# A nanobody against nucleoid-associated protein BGO68_06330

An aspartate stands out on one helix of this target, a negative charge among leucine, valine and alanine side chains. The protein is BGO68_06330, a nucleoid-associated protein from Amoebophilaceae, and the sequence here may be one domain of it. The binder is a nanobody, numbered sequentially along its chain rather than by an antibody scheme. Nothing here is measured: every structure and outcome is a prediction.

Target sequence: MKDFMQMLSQVKEAQAKIQEVQQKVAQLQATGESGAGLVQVTVNGNKKILHIQIDPSIIQADEQQTLQDLIVAAVNMAMQRVDAKIKEMVQAHTAGVLGNLPVDLLL

Starting nanobody: EVQLQASGGGLVQAGGSLRLSCAASRSISDFAFIGWYRQAPGKQRELVASIFRDGRTNYPDSVKGRFAISRDNAENTVYLQMNSLKPEDTAVYYCNTQDGFGRDFWGQGTQVTVSS

Backbone model:
């Protein structure tokens, strides 16, 4: 009985901590850029694209391939940067409790 | 993985010219963006020339008309021709490229010193 109640309390505490981490992950943001800043992309910890800024100098019909390449590069950089922030934040808030769980499993 | 090797720096008098080279360990036709940056002591790194996959080039006003970026896809090399050099062009010059996965690659710098 005592061991069962202690196990239920530990599960409840783990659930609360997971929810806290998920809320903090959702608030993380990262920006990727390409072409020395001509394209900038901001994403959040839920992998949603929040903003794309494109310098008007590359918005021309005969430069479509260049624009597409820069957008792809900026999006991918933003995603890699937010992944790094998620891993750092999860490790800092779960050090020793969850071990080396893949960040993908927590989200 | 891309390795970049920048070279061609040195000491030159004001009004002179230098040509910097940046050799890449693989094909440069794969990169969306290739740039030359410089960093003077105590200053932030700044872009001085860029070239895109489609061959378009960009320069800041501080070097426009004096610097020219070009590339030789057969040699996997990007060049920076610097003409009419001024003492304020004194800096360490770096080449940079960005792949389609959002990764930045930097070469080691080459020192350019312009004496008055």
């Amino acid at each position: 009985m005592k061991d069962f109640m202690q196990m239920l309390s530990q599960v409840k505490e783990a659930q609360a901590k997971i929810q806290e981490v998920q809320q903090k992950v959702a608030q993380l943001q990262a920006t990727g850029e390409s072409g020395a800043g001509l394209v900038q992309v901001t994403v959040n910890g839920n992998k949603k694209i929040l903003h794309i800024q494109i310098d008007p100098s590359i918005i021309q019909a005969d430069e479509q391939q260049t624009l597409q390449d820069l957008i792809v590069a900026a999006v991918n950089m933003a995603m890699q940067r937010v992944d790094a922030k998620i891993k750092e934040m999860v490790q800092a808030h779960t050090a020793g409790v969850l071990g080396n769980l893949p960040v993908d499993l927590l989200l | 993985e891309v390795q970049l090797q920048a070279s061609g720096g040195g000491l030159v008098q004001a009004g002179g010219s230098l040509r910097l080279s940046c050799a890449a360990s693989r094909s440069i036709s794969d990169f969306a963006f290739i740039g030359w940056y410089r960093q003077a002591p105590g200053k932030q790194r700044e872009l001085v020339a860029s070239i895109f996959r489609d061959g378009r080039t960009n320069y800041p006003d501080s070097v426009k008309g004096r610097f020219a970026i070009s590339r030789d896809n057969a040699e996997n090399t990007v060049y920076l021709q610097m003409n009419s050099l001024k003492p304020e062009d004194t800096a360490v010059y770096y080449c940079n490229t960005q792949d389609g996965f959002g990764r930045d690659f930097w070469g080691q710098g080459t020192q350019v010193t312009v004496s008055s």

Each trial changes the baseline, meaning the best design so far. The starting nanobody has no reliably predicted position on the target.

## The three CDR loops

Is the Gly100Ser variant, changed in CDR3, worse at binding the target than the baseline? Prediction: no, it is about equivalent. Serine adds a small hydroxyl-bearing side chain, but neither version docks convincingly, so there are no contacts to compare. The baseline keeps glycine.

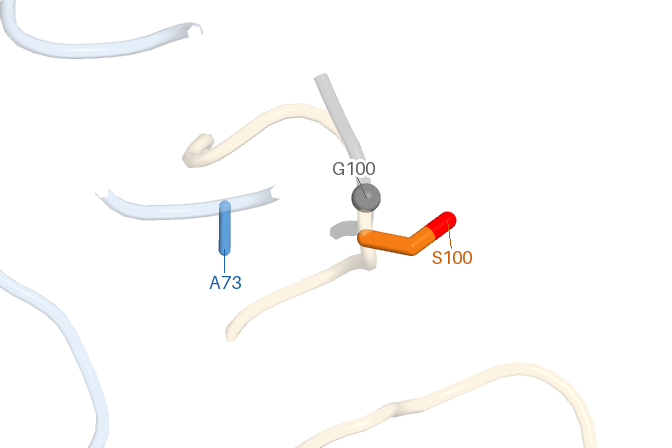
Gly100Ser near target Ala73, with the old side chain gray, the new one orange and target residues blue, as in all close-ups. The close-ups each come from a single predicted structure, whose polar contacts are dashed; the discussion ignores those that don't recur across predictions.

Is binding enhanced by Arg53Asp together with Asn58Asp in CDR2? Prediction: no, it is diminished. The pair makes the loop considerably more negative. The binder's placement stays uncertain, and neither change can be blamed individually.

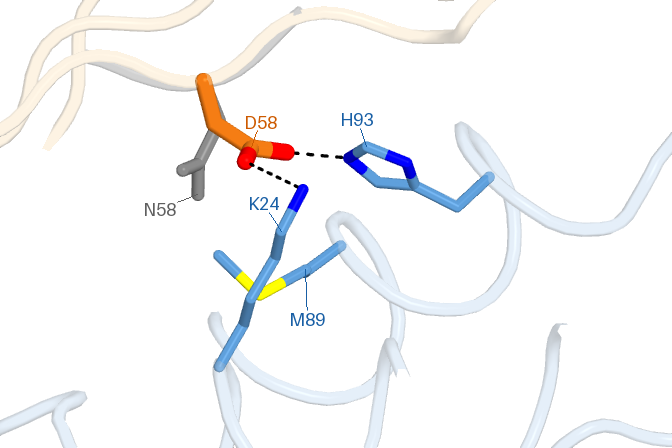
Asn58Asp with target Lys24, Met89 and His93, the old binder laid onto the new pose.

Hypothetically, would Arg53Gln alone make this binder worse or better? Prediction: worse. Glutamine is long and polar but neutral, so arginine's positive charge may matter, though no dependable contacts are available to show it. Arg53 stays.

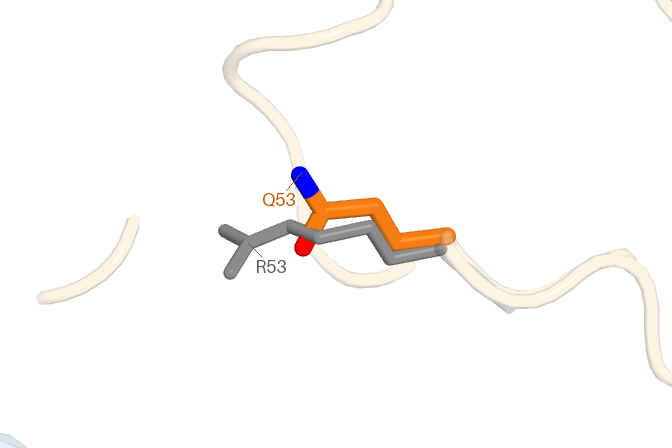
Arg53Gln, the old binder laid onto the new pose, with no target residue close enough to draw.

Does combining Gln98Ile and Phe101Asn in CDR3 leave the binder worse off? Prediction: yes, it does. One position loses a hydrogen-bonding amide and the other gains one in place of a ring. With no trustworthy complex, their effects cannot be separated.

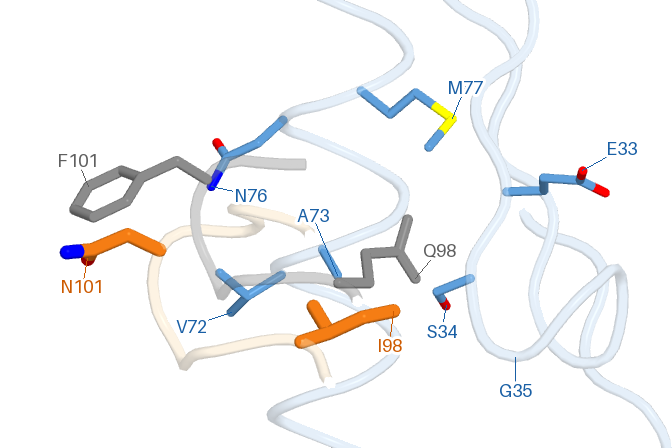
Gln98Ile and Phe101Asn with target Glu33, Ser34, Gly35, Val72, Ala73, Asn76 and Met77.

Is binding enhanced by Phe52Thr in CDR2? Prediction: no, it is essentially unaltered. Trading a large ring for a small polar side chain leaves the docking unresolved, and the baseline keeps phenylalanine.

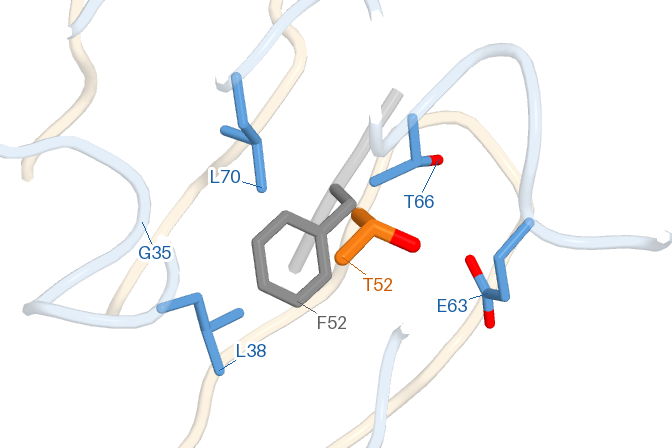
Phe52Thr with target Gly35, Leu38, Glu63, Thr66 and Leu70.

Would Arg56Gln in CDR2, paired with Arg103Tyr in CDR3, make binding worse or better? Prediction: neither. Two positive charges go, yet the binder still finds no definite position. This says little about either arginine in a settled interface, and both are retained.

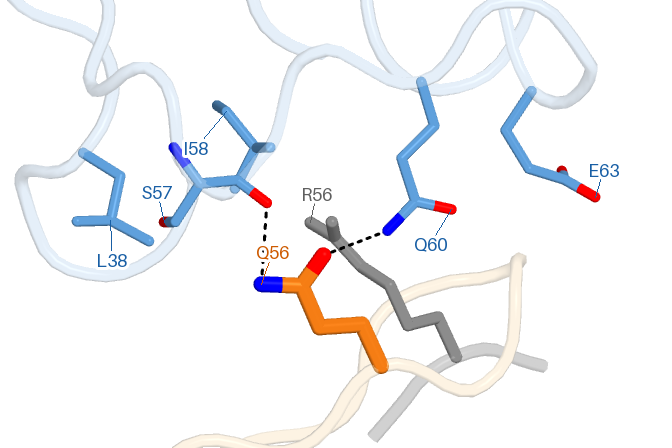
Arg56Gln with target Leu38, Ser57, Ile58, Gln60 and Glu63.

Is the Phe33Asn variant, changed in CDR1, a poorer binder than the baseline? Prediction: yes, it is poorer. The loss of a broad nonpolar surface is a plausible cause, although neither model is firm enough to confirm it.

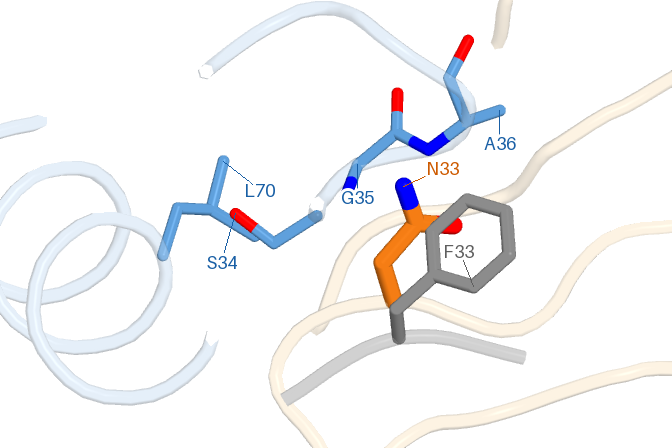
Phe33Asn with target Ser34, Gly35, Ala36 and Leu70.

Does Gly100Ala enhance binding? Prediction: no, it is much the same. Like serine, alanine adds little bulk to CDR3 and does not settle the binder onto the target. The change is not kept.

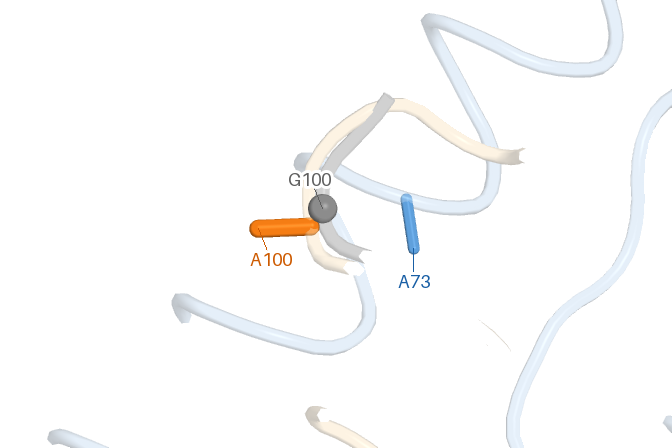
Gly100Ala beside target Ala73.

Hypothetically, would Ala32Arg in CDR1 hurt binding or help it? Prediction: it would hurt. A long, charged side chain replaces a methyl group and may be hard to accommodate, but the models are too uncertain to identify an obstacle.

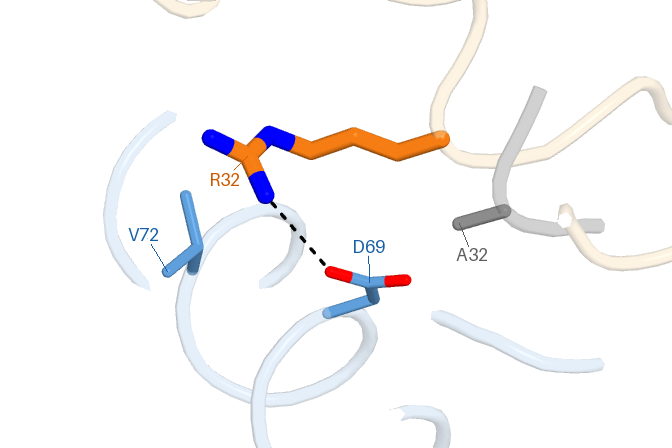
Ala32Arg with target Asp69 and Val72.

Is a variant carrying Phe33Gln and Arg53Ser worse at binding than the baseline? Prediction: yes, it is worse. Again there are no credible contacts to consult. The result agrees with the earlier losses at both positions without showing which matters more here.

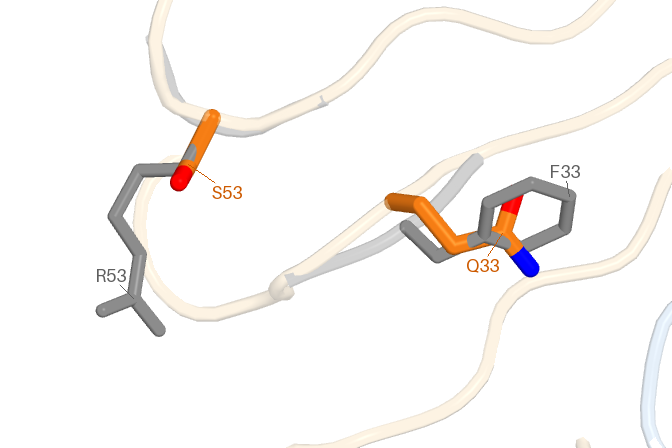
Phe33Gln and Arg53Ser, the old binder laid onto the new pose, with no target residue near enough to draw.

Is binding enhanced by Gln98Tyr in CDR3? Prediction: no, it is diminished. Tyrosine can form hydrogen bonds, but it is bulkier and stiffer than glutamine. The unsettled models offer no firmer explanation, and the starting sequence remains the baseline.

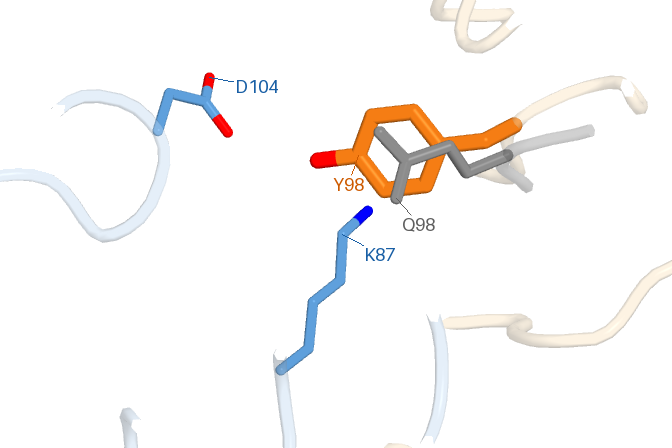
Gln98Tyr with target Lys87 and Asp104, the old binder laid onto the new pose.

## CDR3 and the target surface

Would Phe101Gly make this binder worse or better? Prediction: better. The nanobody now takes up a defined position, in which the backbone of its Gly101 forms a hydrogen bond with target Gln80, on a helix. Because that bond needs no side chain on the binder, a reasonable inference is that removing the ring lets the loop approach the helix. This variant becomes the baseline.

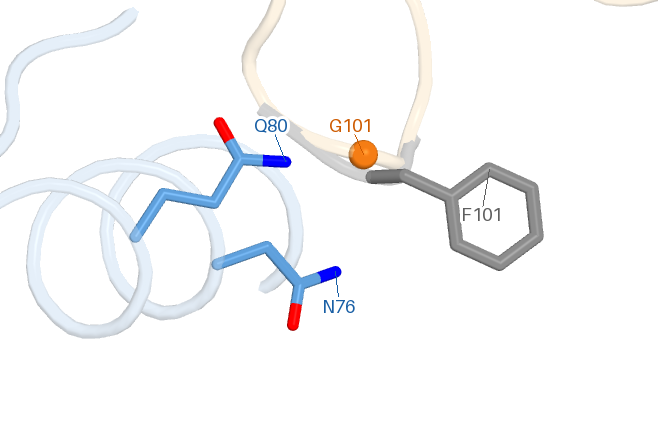
Phe101Gly with target Asn76 and Gln80.

Is the variant with Gly100Leu and Gly101Ser worse at binding than this baseline? Prediction: no, it is better. Both positions keep their backbone hydrogen bonds, 100 to target Asn76 and 101 to target Gln80. Leu100 also rests against target Asp69 and Val72, supplying nonpolar contact that glycine cannot.

The neighboring loops adjust too. Binder Ala32 meets target Leu70, and binder Phe52 meets target Ile58. Binder Asp54 loses its hydrogen bond to target Thr66 and comes near the similarly charged target Glu63, while binder Arg56 loses its packing and salt bridge with that glutamate. The leucine's added contact may outweigh these costs, but the two changes are not tested separately. Both are carried forward.

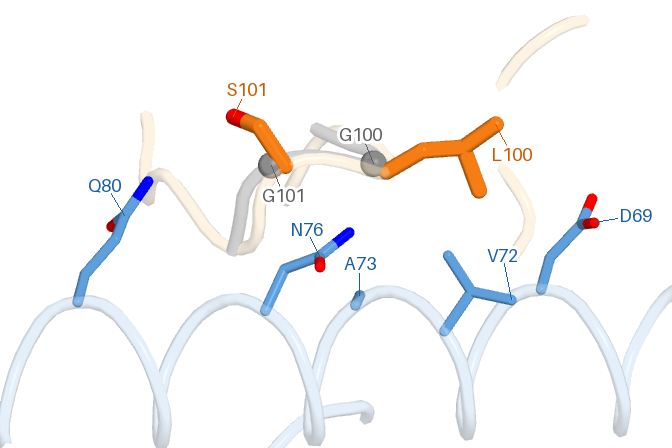
Gly100Leu and Gly101Ser with target Asp69, Val72, Ala73, Asn76 and Gln80.

Is binding enhanced by Gln98Ser? Prediction: no, it is greatly diminished. In the baseline, Gln98 hydrogen-bonds to the backbone of target Glu33 and lies against target Ser34 and Ala73, bridging a strand and a helix. With serine, the binder no longer has a reliable placement. Since isoleucine (in a pair) and tyrosine also fare poorly here, the site probably needs glutamine's combination of reach, slimness and an amide tip. Gln98 stays.

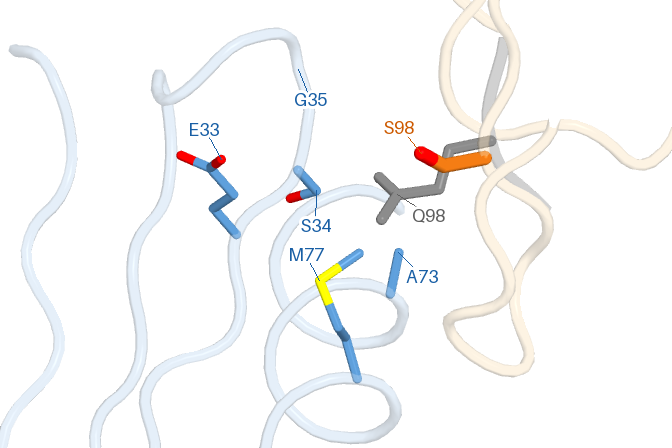
Gln98Ser with target Glu33, Ser34, Gly35, Ala73 and Met77.

## The loops along the helix face

Hypothetically, would Ala32Val in CDR1 with Phe52Leu in CDR2 make binding worse or better? Prediction: better. Alanine touches only target Leu70, whereas valine reaches Asp69 as well. Leu52 keeps phenylalanine's contacts with target Leu38 and Thr66 and exchanges Ile58 for Leu70, so both new side chains gather around the same target leucine.

Binder Asp54 now packs against target Thr66 and regains its hydrogen bond there, and binder Gln98 adds a bond to the backbone of target Gly35. Binder Leu47 and Arg56 lose their packing against target Ala36 and Gln60, respectively. A snugger nonpolar fit seems likely, though the credit belongs to the pair. Both changes enter the baseline.

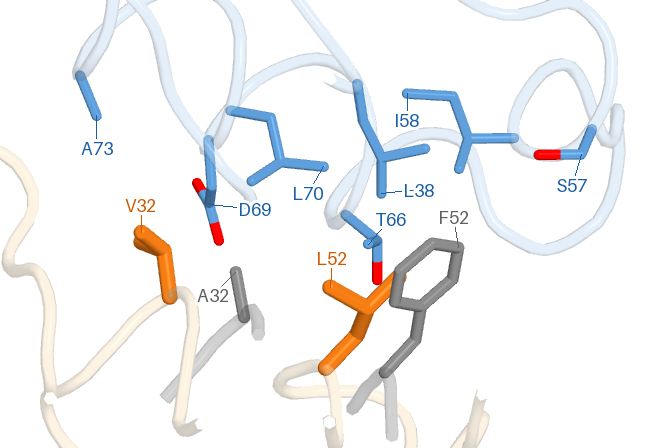
Phe52Leu and Ala32Val with target Leu38, Ser57, Ile58, Thr66, Asp69, Leu70 and Ala73.

Is the Asp104Leu variant, changed in the binder's CDR3, worse at binding than the baseline? Prediction: no, it is better. The aspartate only grazes target Met77, while leucine packs against it. Methionine is flexible and nonpolar, so it presumably prefers a hydrocarbon neighbor to a carboxylate that needs water around it. Leu104 is kept.

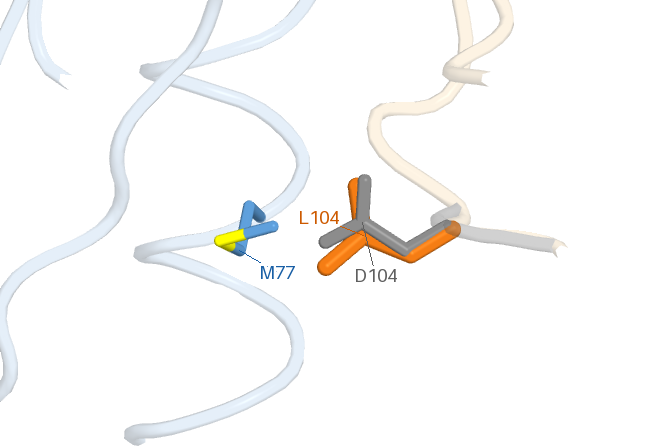
Binder change Asp104Leu beside target Met77.

Does Val32His enhance binding? Prediction: no, it diminishes it. Histidine still contacts target Asp69 but trades Leu70 for Ala73, and binder Leu47 returns to target Ala36. The flat, polar ring probably suits the spot beside Leu70 less well than a branched hydrocarbon does. Valine remains.

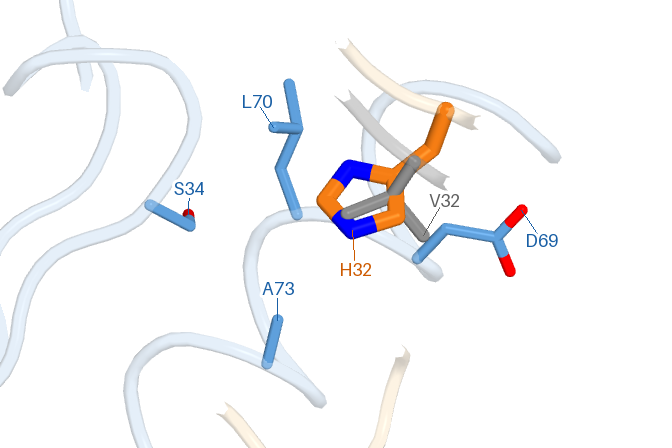
Val32His with target Ser34, Asp69, Leu70 and Ala73.

Would Val32Ile make this binder worse or better? Prediction: neither. Isoleucine touches target Asp69 and Leu70 just as valine does, while binder Leu52 loses contact with Leu70. The extra carbon seems tolerated but brings no net gain, so the baseline keeps valine.

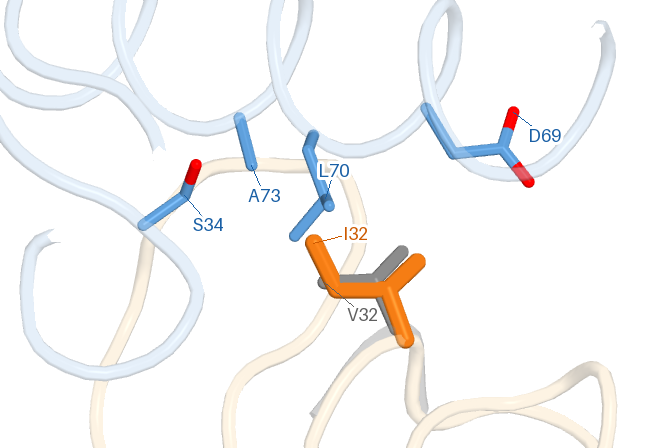
Val32Ile with target Ser34, Asp69, Leu70 and Ala73.

Is the variant with Val32Arg in CDR1 and Gly102Val in CDR3 worse at binding than the baseline? Prediction: yes, far worse. Before the changes, Val32 sits on target Asp69 and Leu70, and Gly102 just brushes target Ala73, Asn76 and Met77. Afterwards no dependable complex is predicted. Arginine also does badly at position 32 in the starting design, despite the appeal of pairing it with an aspartate, and valine at 102 may crowd the helix. Either or both could be responsible, and neither is kept.

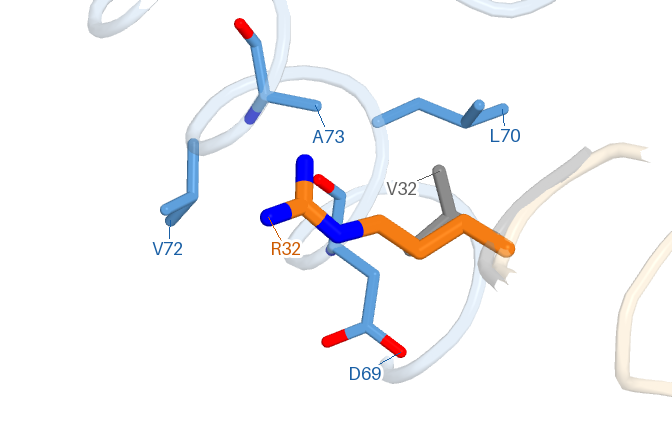
Val32Arg with target Asp69, Leu70, Val72 and Ala73, the variant laid onto the earlier design's pose.

## The whole interface

The best design overall differs from the start by Ala32Val, Phe52Leu, Gly100Leu, Phe101Ser and Asp104Leu. It is predicted to bind far better, with moderate confidence in the modelled interface.

Final nanobody: EVQLQASGGGLVQAGGSLRLSCAASRSISDFVFIGWYRQAPGKQRELVASILRDGRTNYPDSVKGRFAISRDNAENTVYLQMNSLKPEDTAVYYCNTQDLSGRLFWGQGTQVTVSS

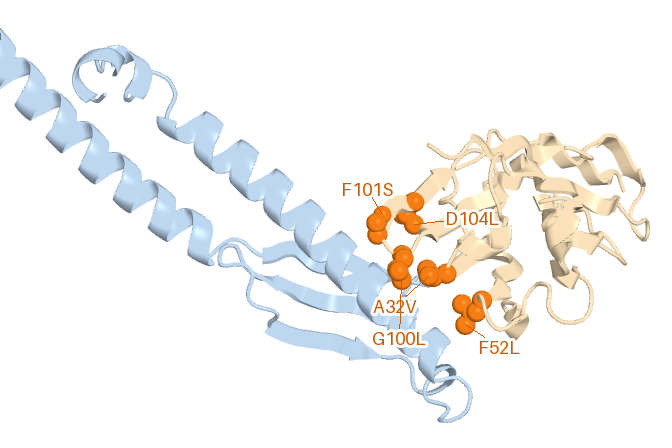
The final complex, with the target pale blue, the binder pale orange and the side chains that differ from the start as orange spheres.

The predictions favor medium-sized aliphatic side chains along the target's helix. These are valine or isoleucine at binder position 32 against Asp69 and Leu70, Leu52 against Leu38, Thr66 and Leu70, Leu100 against Asp69 and Val72, and Leu104 against Met77. Of the adopted changes, only Leu104 among these is tested alone. Binder Phe33 adds an aromatic surface over the target's Gly35 and Ala36.

Polar contacts surround this packing. Binder Gln98 bonds to the backbone of target Glu33 and Gly35, and binder Arg53 forms a salt bridge with target Asp69. The binder's backbone at 100 and 101 bonds to target Asn76 and Gln80, with glycine or serine favored at 101. At the edge, binder Arg56 bonds to target Gln60 and the Ser57 backbone, and binder Asp54 bonds to target Thr66, though it lies near the like charge of Glu63.

The predictions argue against replacing the binder's Gln98 or Arg53, making position 33 a polar amide, putting histidine or arginine at 32, or leaving phenylalanine at 101 or aspartate at 104. More tentatively, they favor keeping glycine at 102, where CDR3 passes close to the helix.